Researcher: The target is a GYD domain-containing protein from Bradyrhizobium.

Target sequence: MAAIHPKGAVKDEVVTYFFLIKHTEKGTVQSAAQKKKGVNDVTKVVKKEGGQCNLYSTRGAPFDYVSVMTGITTAAAVRIAAEIETRGTVKATLISGIEIMAARVISGTSPSEKRR

Starting nanobody, numbered sequentially along the chain: QVQLQESGGGLVQAGGSLRLSCAASERNPSILIMGWFRQGPGKEREFAAAIIWVDGTTYYADSVKGRFTISRDNDKNTVYLQMNSLKPDDTAVYYCAAGNIFTVSGPMPSSWVNYWGQGTQVTVSS

The predicted pose of the binder on its target:
Amino acid sequence: MAAIHPKGAVKDEVVTYFFLIKHTEKGTVQSAAQKKKGVNDVTKVVKKEGGQCNLYSTRGAPFDYVSVMTGITTAAAVRIAAEIETRGTVKATLISGIEIMAARVISGTSPSEKRR
Amino acid sequence: QVQLQESGGGLVQAGGSLRLSCAASERNPSILIMGWFRQGPGKEREFAAAIIWVDGTTYYADSVKGRFTISRDNDKNTVYLQMNSLKPDDTAVYYCAAGNIFTVSGPMPSSWVNYWGQGTQVTVSS
């Protein structure tokens, strides 16, 4: 969905869903191929609900993956969490948030040039 | 900022019923879940019941399943806890809770709650 970016505070701002995903013991002992299939299956579940996701490996943190999902309702987010747990290979913690700032990196531009 | 206001606590005999209410002062679109925790004498605050605000899906601690029913009224920003077949072990301060963190298949720790009510005492006599 193309977002309209009105100036100032926006009461209709999209809720963003963060899925903190950790392997269970069963999931930890899976092969690399099985873990890759699990990652692909998350994408399929999100697409089934009409959403978009970015999935990040967070090795070394308390969670194994973080997924950021947009374009879904709260009800869809809850269904996604339930569905990805059905194999017993992961546990998912769902967090909702509202974007308070978006920053862009403009390559090749120095700070003094931006002040123009 | 959300403020939660509880009502409906009191003294009841074992086997009796009470209905708790919790009104939220405003709607915060990032709130996923509302519900109830309870803290008995000398115990830590523990999860009792929760409802997903947008679709009405409910969750219960094993100790209250079949006896407690959580519900909501979207127009009033209010959740209710109907407590039936009360036992002395249900004696506790009951806290309304709201948060933006949820786990489908695990316990909800009290540390994940963003907003608490003041608490209302429920006392179940023998």

Modeller: All structures and binding outcomes here are computed predictions, not measurements.

Researcher: How does the L32H mutant compare with the starting nanobody in predicted affinity?

Modeller: It matches it closely, so Leu32 stays. In CDR1, leucine rests against the target's Leu94 and Ser96. Histidine gives up Leu94, reaches Tyr17 and Thr74, and hydrogen-bonds to Ser96, while the binder's Pro29 loses target Ile98. The gains and losses seem to cancel.

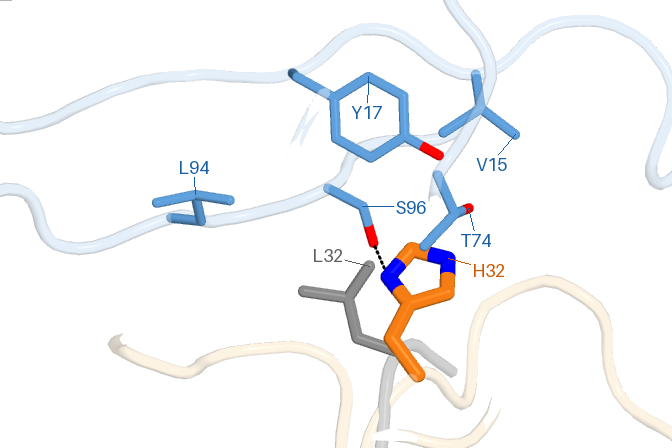
L32H near target Tyr17, Thr74, Leu94 and Ser96, with the old side chain gray, the new one orange and target residues blue. Each close-up shows one of several predicted models, with close polar atoms joined by dashes; some don't hold up in repeat predictions, and the text doesn't count them.

Researcher: Would T103A tighten or loosen the grip on the target?

Modeller: Tighten it, by prediction, and this becomes the current lead. Either side chain at this CDR3 position only grazes the target's Ala92 and Thr93. However, the binder's Val104 gains a backbone hydrogen bond with Ala92 and contact with Glu85, and its Leu32 reaches Ile95. The smaller alanine may let the loop settle against the target's strand.

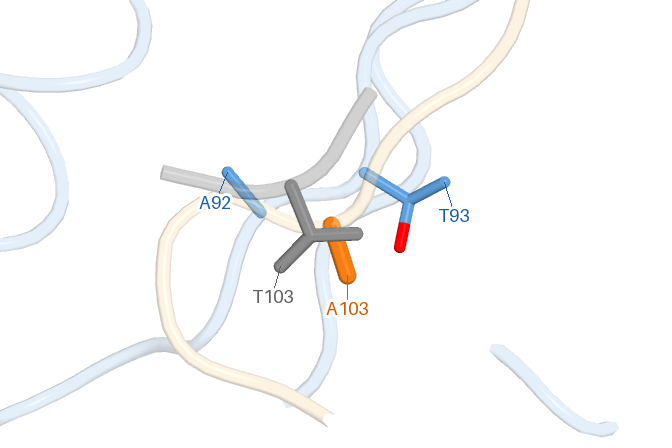
T103A beside target Ala92 and Thr93.

Researcher: Claim: the mutant with S30T, I31E, L32V and S105Y binds about as well as the current lead. True or false?

Modeller: False; it is predicted to bind far worse, with no reliable placement on the target. In the lead, Ser30 hydrogen-bonds through the backbone to target Ser96, Ile31 brushes that residue, Leu32 covers Leu94 through Ser96, and Ser105 hydrogen-bonds to Glu85 and Lys91. No one mutation can be singled out.

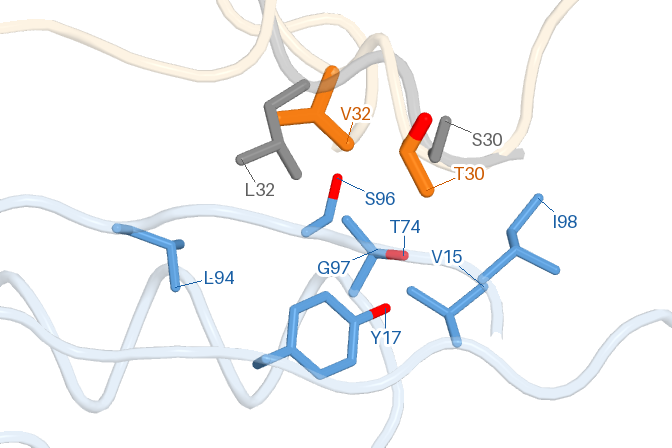
L32V and S30T laid onto the earlier design's pose, near target Leu94, Ser96 and Ile98.

Researcher: How does a mutant with S30T, V54I, N100L and S105T compare?

Modeller: Its predicted binding falls far short, again without a dependable pose. The lead's Val54, in CDR2, sits on the target helix at Thr74 and Ala75, and its Asn100 bonds to target Ser96 through both backbone and side chain. Leucine cannot make that side-chain bond. Both this mutant and the previous one alter Ser30 and Ser105, but the cause remains open.

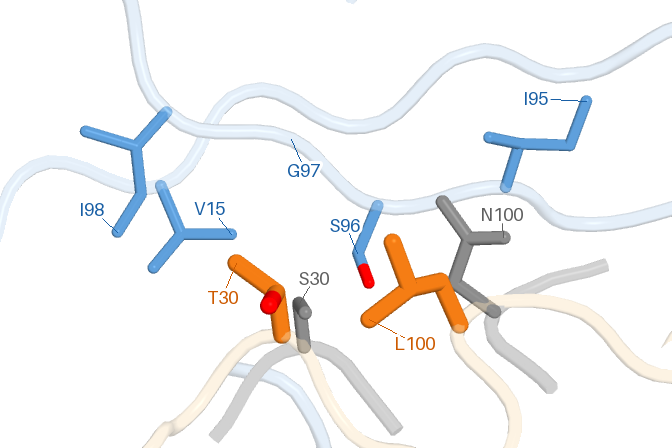
S30T and N100L near target Ile95, Ser96 and Ile98.

Researcher: Would F102I tighten or loosen the grip?

Modeller: Neither, likely, in the prediction, so Phe102 stays. Isoleucine keeps the backbone pairing and packing with target Leu94 but does not reach Val78. A few other contacts fade, including the bond from binder Val104 to target Ala92. The aromatic ring appears dispensable.

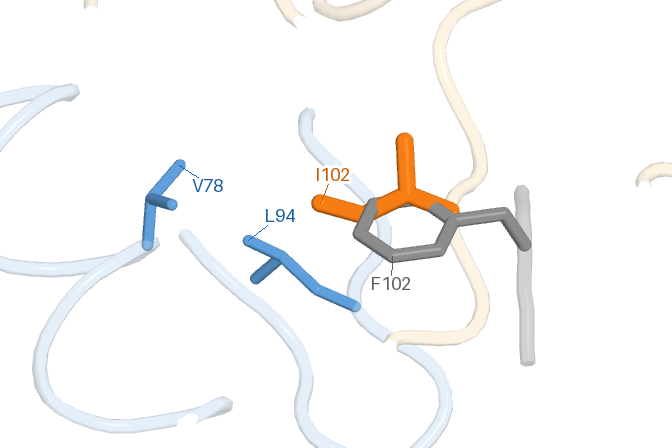
F102I with target Val78 and Leu94.

Researcher: Claim: the I101M mutant and the current lead bind about equally. True or false?

Modeller: False; the mutant is predicted to bind better and becomes the lead. Both side chains lie across the target's Thr93 and Ile95, and the binder's Phe102 actually loses Val78. Flexible, unbranched methionine may fit the strand's surface more comfortably, though the contacts alone don't explain the gain.

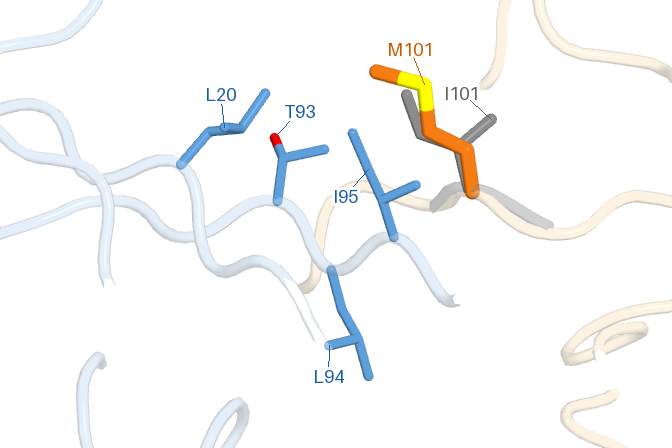
I101M with target Leu20, Thr93, Leu94 and Ile95.

Researcher: How does S30Y compare in affinity?

Modeller: The prediction closely matches the current lead, which keeps Ser30. Tyrosine retains the backbone hydrogen bond to target Ser96 and the contact with Ile98. It also leans on Ser96, with no evident benefit.

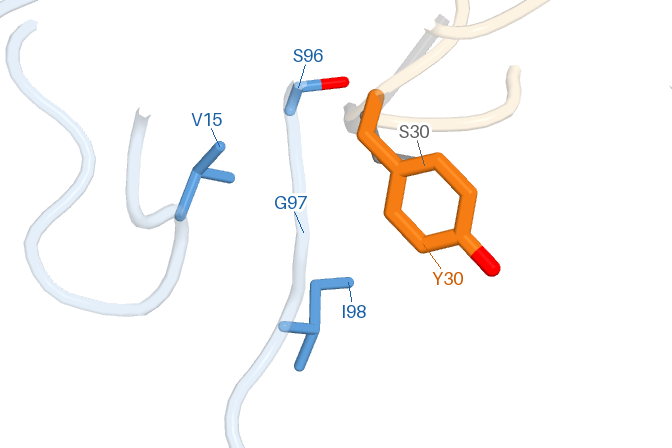
S30Y near target Val15, Ser96, Gly97 and Ile98.

Researcher: Would N100Y, F102I, V104I and M108F together tighten or loosen the grip?

Modeller: Tighten it, the model predicts, and all four carry forward. Tyr100 loses asparagine's side-chain bond but keeps the backbone pairing with target Ser96, and Ile102 holds target Leu94 as phenylalanine does. Ile104 trades valine's contacts with Glu85 and Ala92, backbone bond included, for Ala82, while keeping Ala81. Those small helix residues plausibly leave room for a larger hydrophobic group. Neither Met108 nor Phe108 touches the target steadily. The credit belongs to the set.

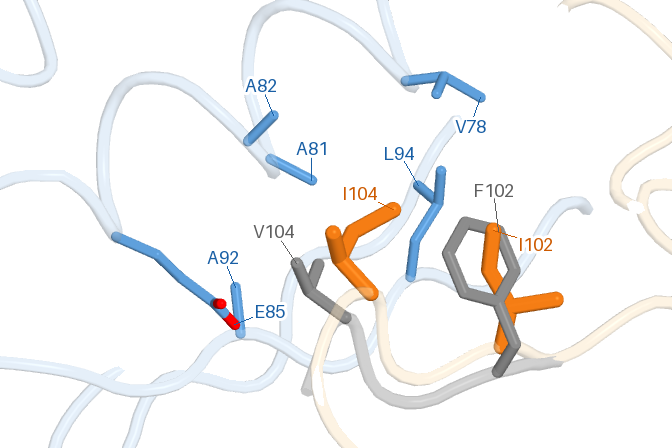
V104I and F102I near target Val78, Ala81, Ala82 and Leu94.

Researcher: Claim: the P109S mutant binds about as well as the current lead. True or false?

Modeller: False; predicted binding is far worse. Neither residue has a lasting target contact, yet the binder's Ser105 loses its bond to Glu85, its Ile102 stops packing against Leu94, and its Pro29 leaves Val15. Only Ile104 gains a contact, with target Glu85. Proline restricts the backbone, so it probably holds CDR3 in shape.

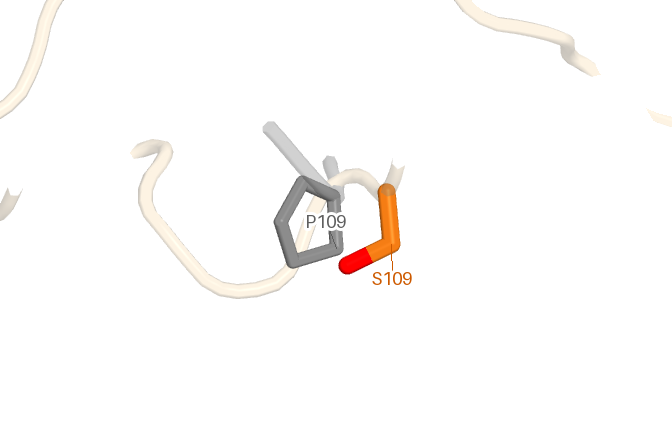
P109S, with no target residue close enough to draw.

Researcher: How does S110P compare?

Modeller: It matches the lead closely in predicted affinity, and Ser110 stays. This position makes no sustained target contact before or after, and a second proline seems to add nothing.

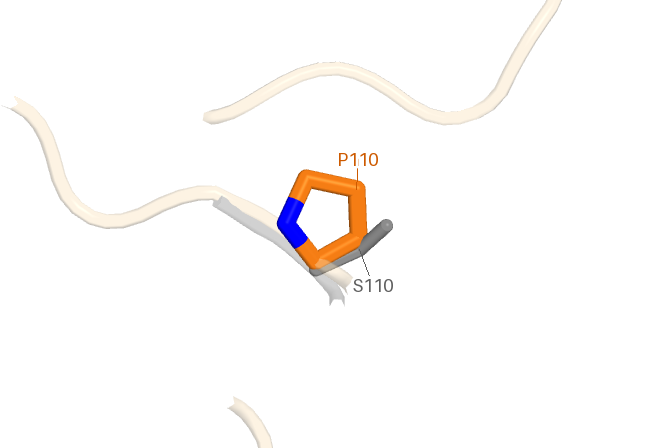
S110P, with no target residue near enough to show.

Researcher: Would N28D, V54I, Y100M and S105T tighten or loosen the grip?

Modeller: Loosen it, according to the prediction. Ile54, Met100 and Thr105 keep their predecessors' target partners, including the hydrogen bonds to Glu85 and Lys91. Asp28 loses a faint contact with target Glu13. Elsewhere, binder Ser30 gains Ile98 and binder Ile52 loses Val78. A bulkier residue at 54 might displace Ile52, but these small shifts don't establish a cause.

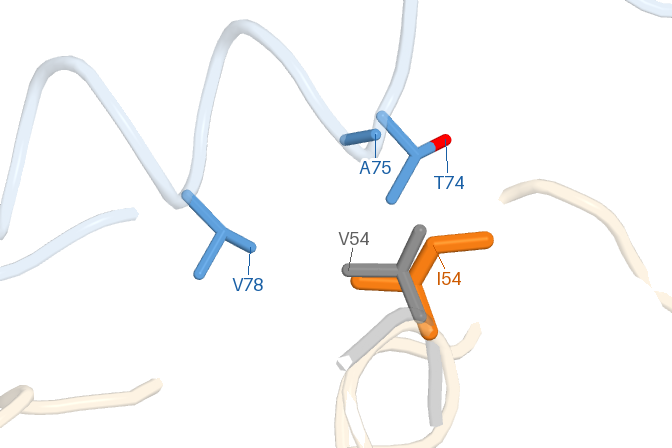
V54I beside target Thr74, Ala75 and Val78.

Researcher: Claim: the mutant with L32M, I52V, I102L and S105A and the current lead bind about equally. True or false?

Modeller: False; the mutant is expected to bind far worse. Met32 adds target Thr74, but the shorter Val52 no longer reaches Val78. Leu102 keeps its backbone bond with Leu94 while losing the packing, and Ala105 has no hydroxyl for Glu85 and Lys91. Those losses may well add up.

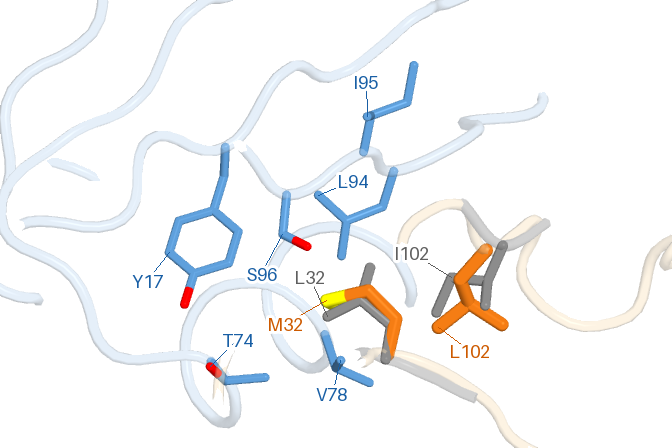
L32M and I102L near target Thr74, Val78, Leu94 and Ser96.

Researcher: How does N28D alone compare?

Modeller: Its predicted affinity is about the same, so Asn28 stays. The slight contact with target Glu13 disappears, as might happen between like charges, and target Val15 switches from the binder's Pro29 to Ser30. This suggests N28D does not by itself explain the earlier combination's decline.

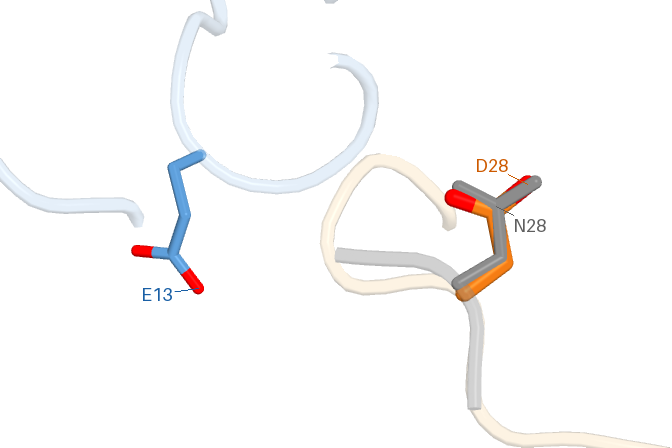
N28D near target Glu13.

Researcher: Would S30F tighten or loosen the grip?

Modeller: Loosen it greatly, by prediction. Phenylalanine keeps the backbone bond to target Ser96 and adds packing against Val15, Ser96, Gly97 and Ile98, while binder Ile52 loses Val78. The ring may shift the binder away from the helix. Tyrosine is tolerated in an earlier lead, though, so size alone is no explanation; its hydroxyl or the different CDR3 could matter.

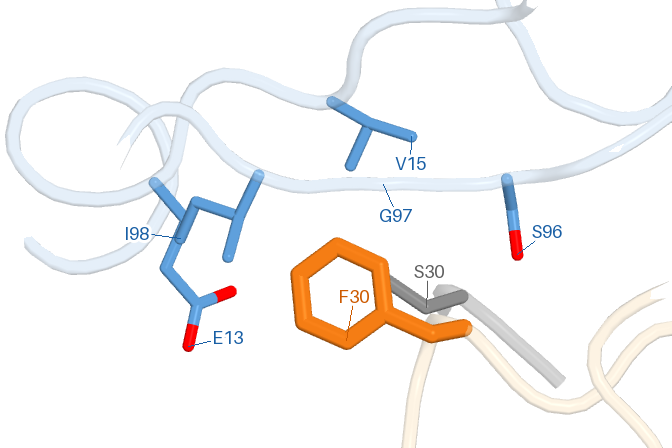
S30F among target Val15, Ser96, Gly97 and Ile98.

Researcher: Claim: the mutant with L32M, V54M, D55Y and S105Y binds about as well as the lead. True or false?

Modeller: False; its modelled binding is far worse. Met32 adds target Tyr17 and Thr74, and Tyr55 spreads over Ala75, Val78 and Arg79, where aspartate only skims Val78. But Met54 loses valine's hold on the helix, and Tyr105 lies against Ala82 and Glu85 without serine's hydrogen bonds. The added bulk apparently cannot replace those interactions.

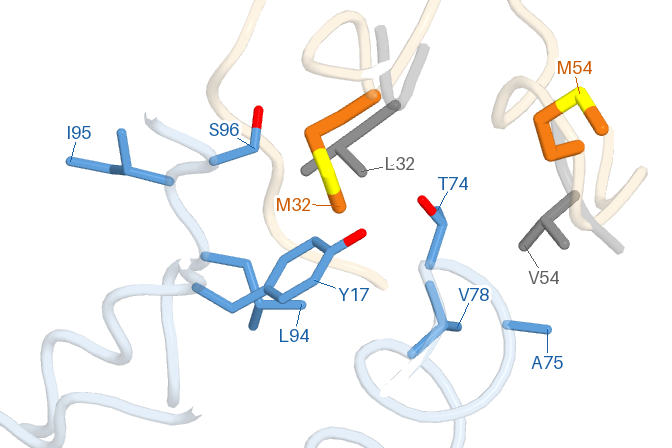
L32M and V54M near target Tyr17, Thr74, Ala75, Val78 and Leu94.

Researcher: How does a mutant with P29V, V54W, M101W and S105N compare?

Modeller: It falls far short in predicted affinity. Val29 meets the target's charged Asp12 instead of hydrophobic Val10 and Val15. Trp54 keeps Thr74 but loses Ala75 and Val78, and Asn105 hardly reaches Glu85, forming neither of serine's bonds. Trp101 retains Thr93 and Ile95 and adds Leu20, but any benefit is hidden among the other changes.

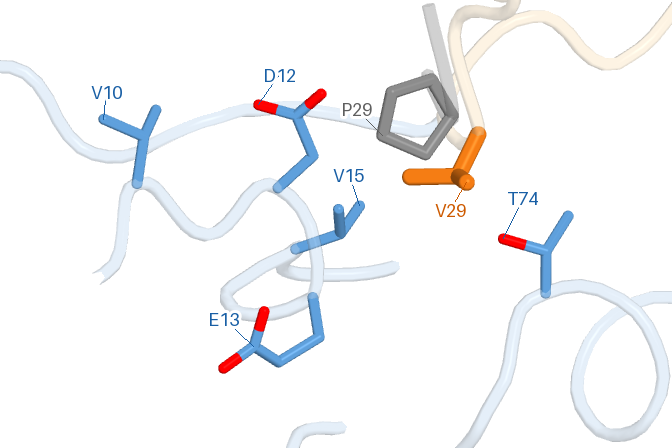
P29V near target Val10, Asp12, Glu13 and Val15.

Researcher: Would R27K, L32I, D55E and I104V tighten or loosen the grip?

Modeller: Loosen it, in the model. Lys27 loses a marginal contact with target Val10, Ile32 adds Thr74, and the longer Glu55 settles on Val78 as binder Val54 leaves it. Val104 keeps target Ala81 but not Ala82. Poorer hydrophobic coverage of the helix is a plausible reason, though no mutation is isolated.

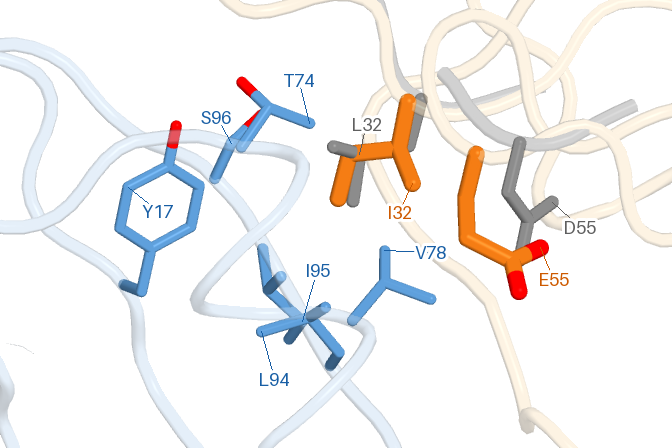
L32I and D55E near target Thr74, Val78, Leu94 and Ser96.

Researcher: Which design is best overall?

Modeller: The one carrying N100Y, I101M, F102I, T103A, V104I and M108F, all in CDR3. It is predicted to bind far better than the starting nanobody, with moderate confidence in the interface.

Final sequence: QVQLQESGGGLVQAGGSLRLSCAASERNPSILIMGWFRQGPGKEREFAAAIIWVDGTTYYADSVKGRFTISRDNDKNTVYLQMNSLKPDDTAVYYCAAGYMIAISGPFPSSWVNYWGQGTQVTVSS

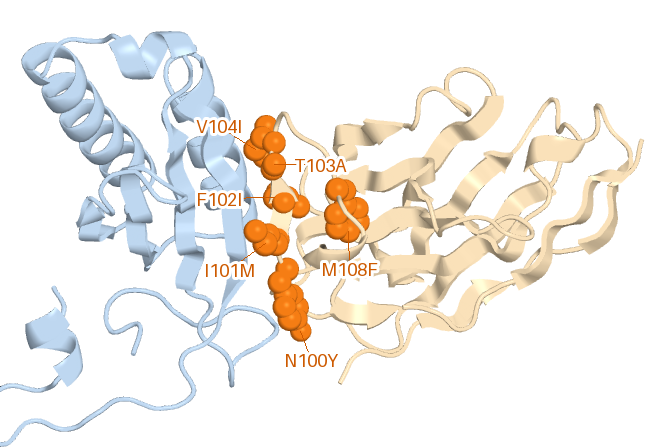
The whole final complex, target pale blue and binder pale orange, with side chains that differ from the start as orange spheres.

Researcher: What does this target want from a binder?

Modeller: The predictions favor backbone pairing along its strand, with binder positions 30 and 100 bonding to Ser96 and position 102 to Leu94. Hydrophobic side chains cover that strand: Met101 on Thr93 and Ile95, Trp112 on Thr93, and isoleucine or phenylalanine at 102 on Leu94. Leu32 adds to this, though histidine also serves, and Pro29 meets the target's Val10 and Val15.

Against the helix, they favor compact, branched side chains: Ile52 and Val54 around Val78, and Ile104 over Ala81 and Ala82. Ser105 supplies a small hydroxyl group for the target's Glu85 and Lys91. Every mutant replacing it fares worse, although each carries other mutations too.

They also favor a small alanine at binder position 103 and proline at 109, probably for loop shape. They argue against removing that proline, against phenylalanine at 30 and, less certainly, against bulky residues at 54 or 105. Extra contacts alone do not promise better predicted binding, especially when the hold on the helix is lost.